Nanobody substitutions against a LytTR family DNA-binding domain

A binder at this site has to satisfy charged side chains, exposed backbone and hydrophobic surface at once. The target, a LytTR family DNA-binding domain-containing protein from Cyclobacteriaceae, presents an acidic loop, a second loop mixing aspartate with aliphatic residues, and the end of a helix. Polar groups buried here need partners to replace the water they lose.

Target sequence: MPVSKIYLLESVGNYVRVFYENQQPLLHKSLTYLEQKLPEDLFFRANRQYMFNLDFISQIEPYFNSTLLIVMKSGHKIDLSQRQSAKFREITGV

Starting nanobody: QVQLQESGGGLVQAGGSLRLSCAASGSTGIIYKMGWYRQAPGKQREFVAISFISNTLYAGSVKGRFTISRDNAKNTVYLQMNSLEPEDTAVYYCNVRHRRVLYWGQGTQVTVSA

Predicted structure:
Amino acid sequence: MPVSKIYLLESVGNYVRVFYENQQPLLHKSLTYLEQKLPEDLFFRANRQYMFNLDFISQIEPYFNSTLLIVMKSGHKIDLSQRQSAKFREITGV
Amino acid sequence: QVQLQESGGGLVQAGGSLRLSCAASGSTGIIYKMGWYRQAPGKQREFVAISFISNTLYAGSVKGRFTISRDNAKNTVYLQMNSLEPEDTAVYYCNVRHRRVLYWGQGTQVTVSA
């Protein structure tokens, strides 16, 4: 499974749902584990629930208190906290 | 160390076009993220366009008028600016992220007269 084609990773109990093309296989790992293994120039840890591929963002919307909403090409919408929004801006320059 | 050189700025009348270039030198490997930003006098820097490997993003204010593109063989990112408006007047900066470091260019002035 090419890492560049994975667009979203979702924590589901003791598994991570891997969004890859039209499939969503389950991996018996944590997002914290995968964060250490995946390219950090390509993936961003949004919160405890989600990690997403920067190459599959559709839109970045500013919100209150300098927070950001990330809209994925899949339609998923991911709210970033103030801290994660600041980190996202540091990484991307937005 | 990555070094950036912007070019292509200048003075243009409203409705005109400009093409900005930003060449990155000193990099090894793939540059995953290259982008354009602008800062008008007395305003905060704002995002204009970002190029990832296969994806591009635009600020709402420029969508449909500006096009970002890249030439990976030359490690160069471009910004084609069409239908320019006086509100587009700003210093335009490019940046790249390479090996966890965000590098900024020195900027190029774009002035759009009414």

All structures and binding effects here are predicted by computation, not measured in a laboratory. Numbering is sequential along each chain rather than by an antibody scheme. Target residues are labelled as such, and all others belong to the nanobody. Each mutant is built on and compared with the template, the best design so far.

The first mutant combines R97D and L102F in CDR3. R97 forms a salt bridge with target D41 and rests against target I91, while L102 grazes target E90, I91 and G93. The predicted interface is far less stable, and the template stays. No reliable pose emerges. An aspartate facing an acidic loop is plausibly repelled, but the added bulk at 102 could also contribute.

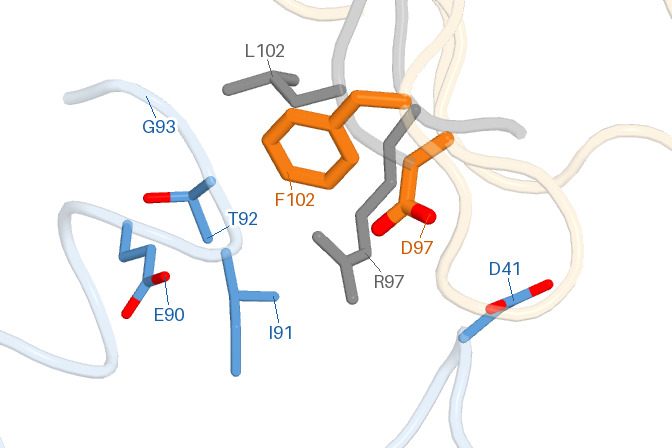
R97D and L102F near target D41, E90, I91, T92 and G93, with old side chains gray, new ones orange and target residues blue. Dashes in these pictures mark polar contacts in a single prediction; the description keeps to bonds found in a majority of the models.

I53L alters a CDR2 residue whose backbone hydrogen-bonds to target D55. The mutant performs on par with the template in the prediction and is not kept. Leucine retains the bond, which does not involve the side chain.

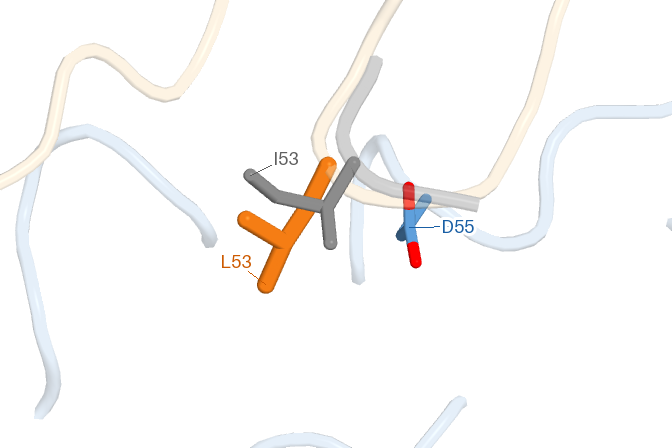
I53L beside target D55.

S54T, next along CDR2, replaces a serine that bonds to target D55 through both backbone and hydroxyl. The predicted effect on binding is neutral, so the template is unchanged. Threonine makes both bonds, and there appears to be room for its extra methyl.

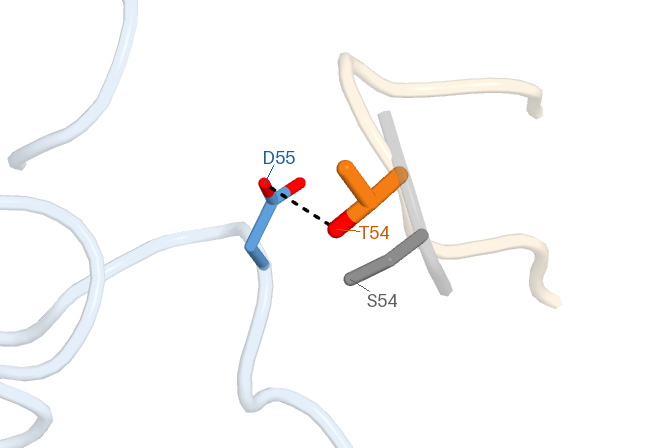
S54T beside target D55.

L57D changes a CDR2 leucine that lies against target I57, S58 and I60. Predicted binding is much weaker than the template's, and the mutant is dropped. It has no dependable pose. A carboxylate between two isoleucines would likely lose hydration without finding a partner, while giving up the leucine's hydrophobic contact.

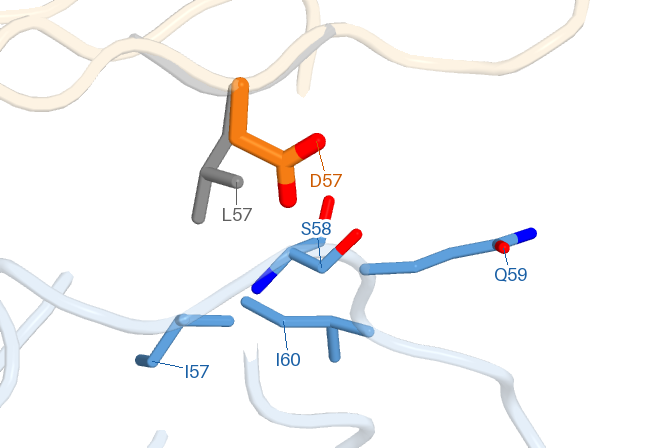
L57D overlaid on the template's pose, with target I57, S58, Q59 and I60.

I50H and F52K come together in CDR2, where I50 brushes target T92 and V94 and F52 leans on target L54. The template has a large predicted advantage and remains. The mutant cannot be placed with confidence. Both substitutions bring polar groups to largely nonpolar contacts, a plausible cost that cannot be divided between them.

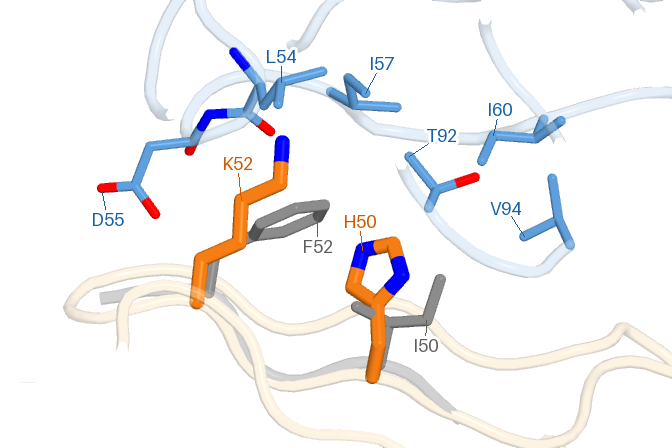
I50H and F52K overlaid on the template's pose, with target L54, D55, I57, I60, T92 and V94.

K33Q, in CDR1, replaces a lysine that touches target T92 and hydrogen-bonds to its backbone. Binding is expected to improve, and this mutant becomes the template. Glutamine still touches target T92 but bonds to the backbone of target I91. I50 settles against target T92, and R97 adds bonds to the backbone of target D41 and I91. A shorter, neutral amide may suit this helix end because it can hydrogen-bond without burying a charge.

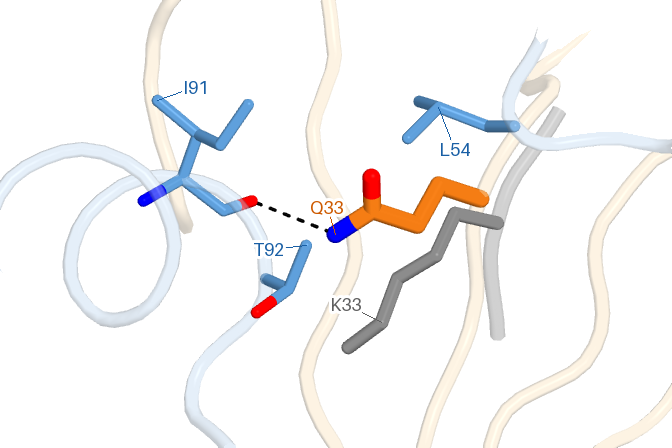
K33Q with target L54, I91 and T92.

The next mutant pairs S54V with N55F in CDR2. Both original residues bond to target D55, and the N55 side chain reaches the backbone of target D55 and I57 as well as target K73. The modelled interface is less stable, so neither substitution is kept. Their backbone bonds survive, but their side-chain bonds give way to nonpolar contact, with valine against target D55 and phenylalanine against target D55, I57 and I60. L57 shifts from target I57 and S58 toward target V94. The new packing probably fails to repay the lost hydrogen bonds.

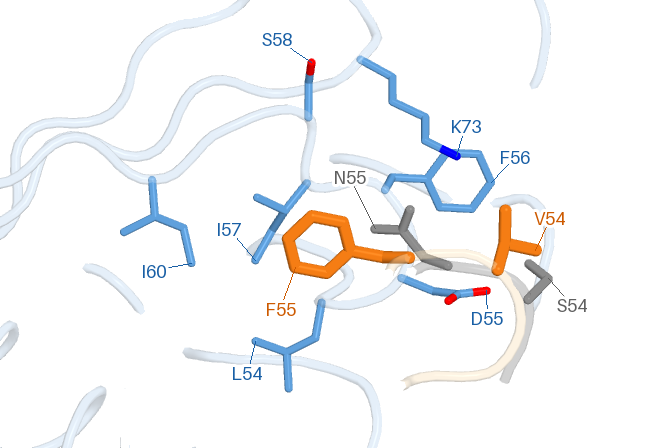
S54V and N55F with target L54, D55, F56, I57, S58, I60 and K73.

Y32L changes a CDR1 tyrosine resting on target D41. The mutant is predicted to perform as well as the template, which stays. Leucine only skims target D41, while I53 picks up target L42 and F52 loses a contact with target D55. The aromatic ring seems dispensable in this template.

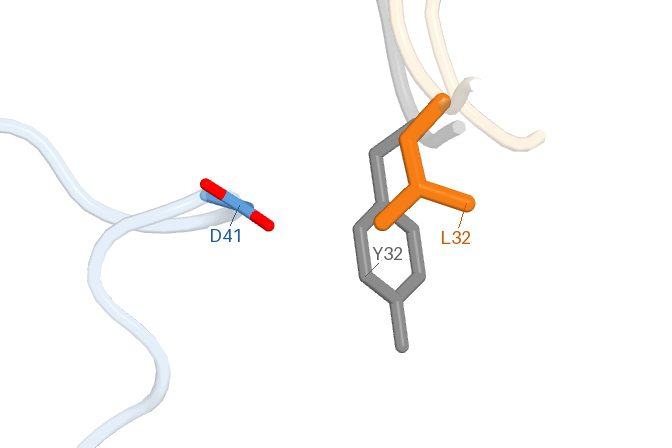
Y32L beside target D41.

L57I revisits the leucine against target I57, S58 and I60. The computed effect is neutral, and the substitution is not carried forward. Isoleucine keeps contact with both target isoleucines, though not with target S58, and I50 eases off target T92. Set beside L57D, this suggests that hydrophobic character matters more here than exact branching.

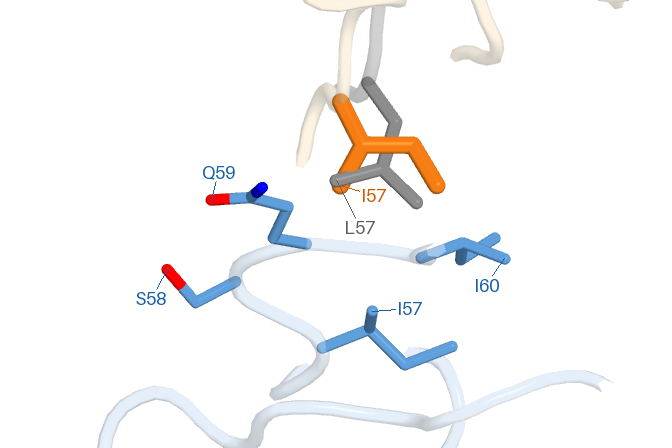
L57I with target I57, S58, Q59 and I60.

N55H replaces the asparagine that links target D55, I57 and K73. Predicted binding is weaker, and the template holds. Histidine keeps its backbone bond and still bonds to target K73 and the backbone of target I57, but the side-chain bond to the backbone of target D55 is gone. I50 also loses target T92, while Y32 gains target L42. As with phenylalanine, a ring seems unable to reproduce the compact amide's full set of bonds.

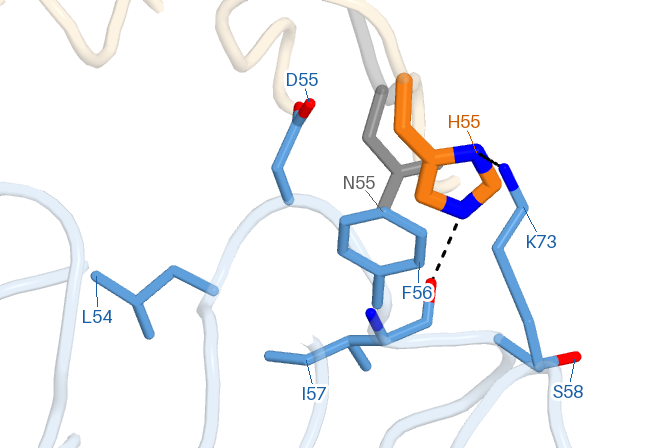
N55H with target L54, D55, F56, I57, S58 and K73.

R100K alters a CDR3 arginine that lies along target E40 and forms a salt bridge with it. The prediction is a tie, leaving the template in place. Lysine preserves both interactions, so either long cation appears to serve in this arrangement.

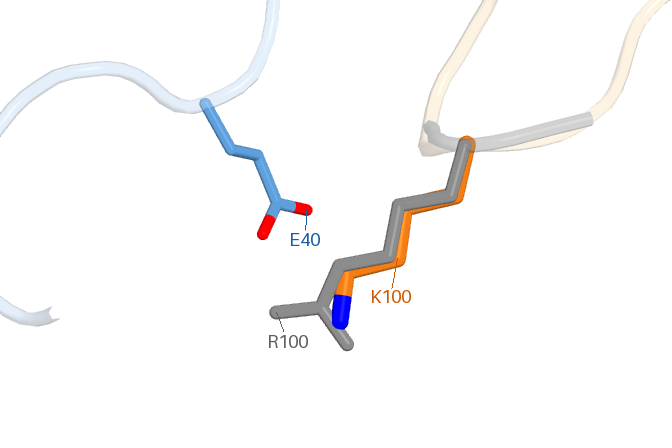
R100K beside target E40.

S54T now comes with R97T. S54 bonds to target D55, while R97 has its salt bridge with target D41, touches target I91 and bonds to the backbone of both. Binding is expected to improve, and the double mutant becomes the template. T54 keeps the serine's bonds. T97 retains the contact and bond with target I91 but lets go of target D41. R100 trades its salt bridge for a bond to the backbone of target E40, and its own backbone bonds to target D41. Y32 gains target L42, and I50 loosens from target T92. Since S54T alone was neutral earlier, R97T is the likelier cause. A small, uncharged residue may let CDR3 settle against the acidic loop in a way that outweighs the lost salt bridges.

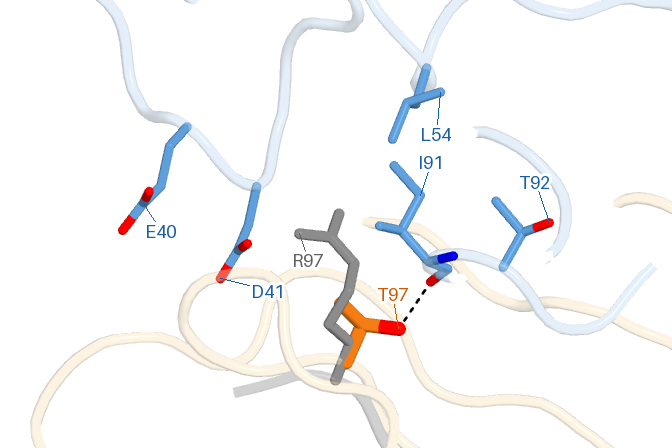
R97T with target E40, D41, L54, I91 and T92.

I53Y puts an aromatic ring on the residue whose backbone bonds to target D55. The modelled interface is about as stable as before, and the template is retained. The bond persists, F52 gains target I57, and T97 loses its packing against target I91. As with leucine, the side chain at 53 seems to matter little.

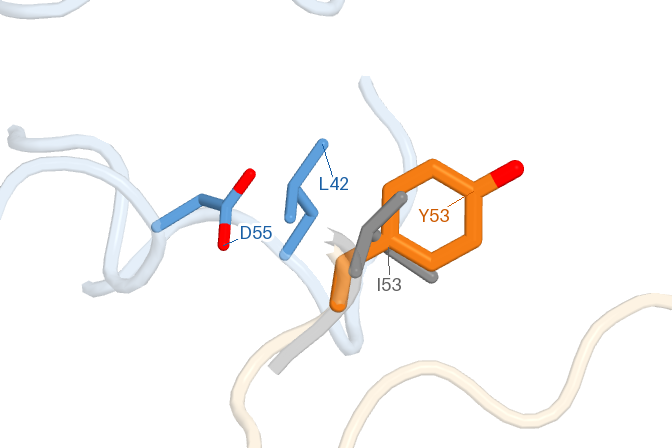
I53Y with target L42 and D55.

I50V in CDR2 is combined with N95Q in CDR3. I50 lightly contacts target T92 and V94, and N95 is at the edge of target T92 and G93. The mutant performs worse than the template in the prediction and is set aside. Valine makes no lasting contact, and glutamine just reaches target T92. Q33 moves its bond from the backbone of target I91 to that of target T92, L102 loses a contact with target T92, and Y37 gains a bond to the backbone of target G93. Either substitution might be disturbing the fit around the helix end.

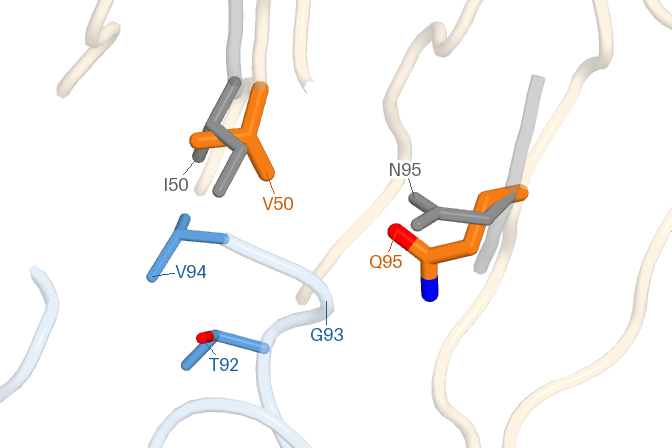
I50V and N95Q with target T92, G93 and V94.

H98K changes a CDR3 histidine with only a glancing contact to target D41. The predicted effect is neutral, and histidine stays. Lysine remains just as peripheral and forms no salt bridge, so a positive charge merely near the acidic loop appears to add nothing.

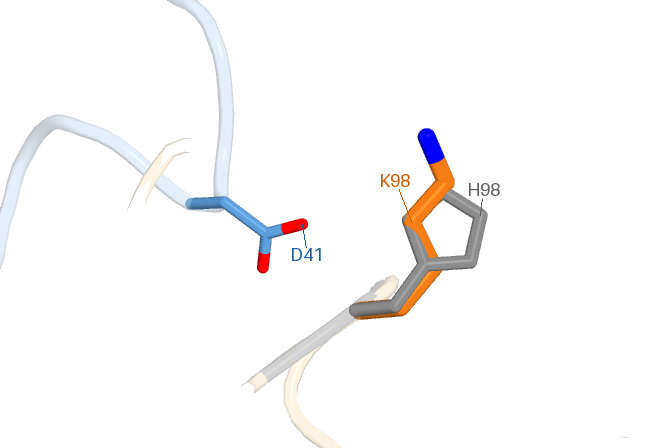
H98K beside target D41.

I50Y and R100Y are made together. I50 sits at the margin of target T92 and V94. R100 lies along target E40, bonds to the backbone of target E40 and F43, and uses its own backbone to bond to target D41. Predicted binding is far weaker, and the template stands. Y100 still touches target E40 but makes none of those bonds, and Y50 only grazes target T92. Q33 loses both target I91 and T92, and Y32 loses target L42. Crowding at 50 and the lost arginine bonds are both plausible causes.

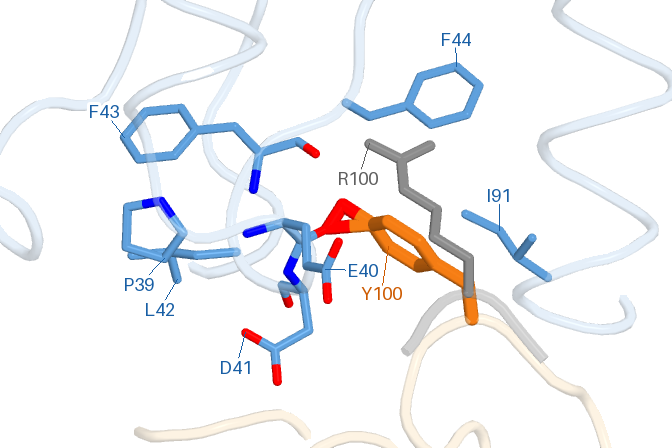
R100Y with target P39, E40, D41, L42, F43, F44 and I91.

T54Y replaces the threonine that holds target D55 by backbone and hydroxyl. The predicted advantage goes to the template, which is kept. Tyrosine preserves the backbone bond, but its side chain simply rests against target D55. Its hydroxyl probably sits too far out to bond, consistent with serine and threonine being interchangeable and the valine-containing mutant faring worse.

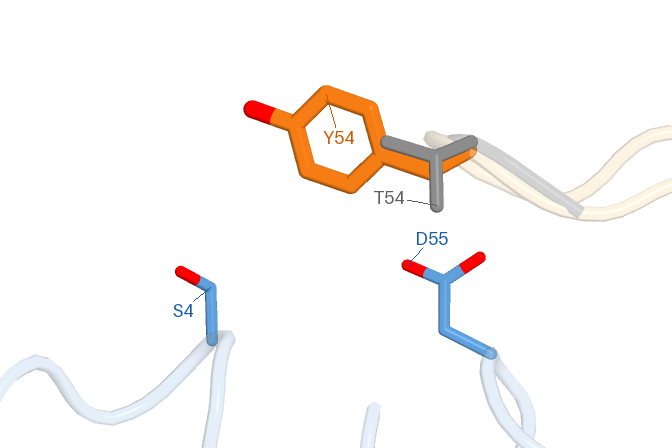
T54Y with target S4 and D55.

F52L changes the phenylalanine against target L54 and D55. Binding is expected to be essentially unaltered, so the substitution is not adopted. Leucine keeps both contacts, I53 gains packing against target L42 and D55, and L57 loses target I60. A hydrophobic side chain seems sufficient here, aromatic or not.

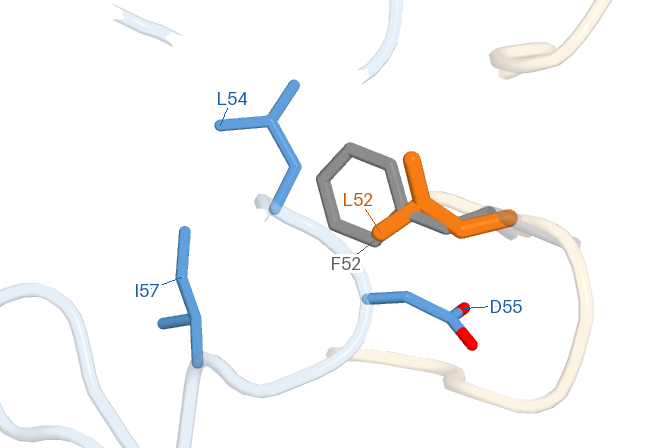
F52L with target L54, D55 and I57.

The best design overall carries K33Q, S54T and R97T. It has a confidently modelled interface and is predicted to bind far better than the starting nanobody.

Final sequence: QVQLQESGGGLVQAGGSLRLSCAASGSTGIIYQMGWYRQAPGKQREFVAISFITNTLYAGSVKGRFTISRDNAKNTVYLQMNSLEPEDTAVYYCNVTHRRVLYWGQGTQVTVSA

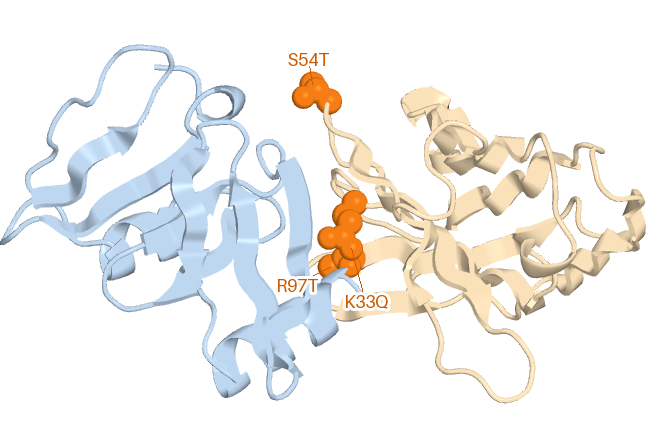
The final complex, with the target pale blue, the nanobody pale orange and side chains that differ from the start as orange spheres.

The predictions favor a binder that meets this target's backbone with well-placed hydrogen bonds. At the helix end, that means glutamine at 33 and probably threonine at 97, both bonding to target I91. Framework Y37, F47 and W104 cover target T92, G93 and V94, though their importance is untested. Around target D55, the preference is for a short hydroxyl side chain at 54 and asparagine at 55, flanked by hydrophobic residues at 52 and 57. Arginine at 100 engages the acidic loop, with lysine equivalent in the earlier salt-bridged arrangement. Positions 32, 53 and 98 tolerate the substitutions tried, without gain.

The predictions disfavor aspartate at 57 and rings at 54 or 55. On the less certain evidence of double mutants, they also argue against aspartate at 97, lysine at 52, tyrosine at 100 and changes to I50 or N95. Although part of the site is acidic, both improved mutants remove a positive charge, so the predictions favor close polar fit over simply adding cations.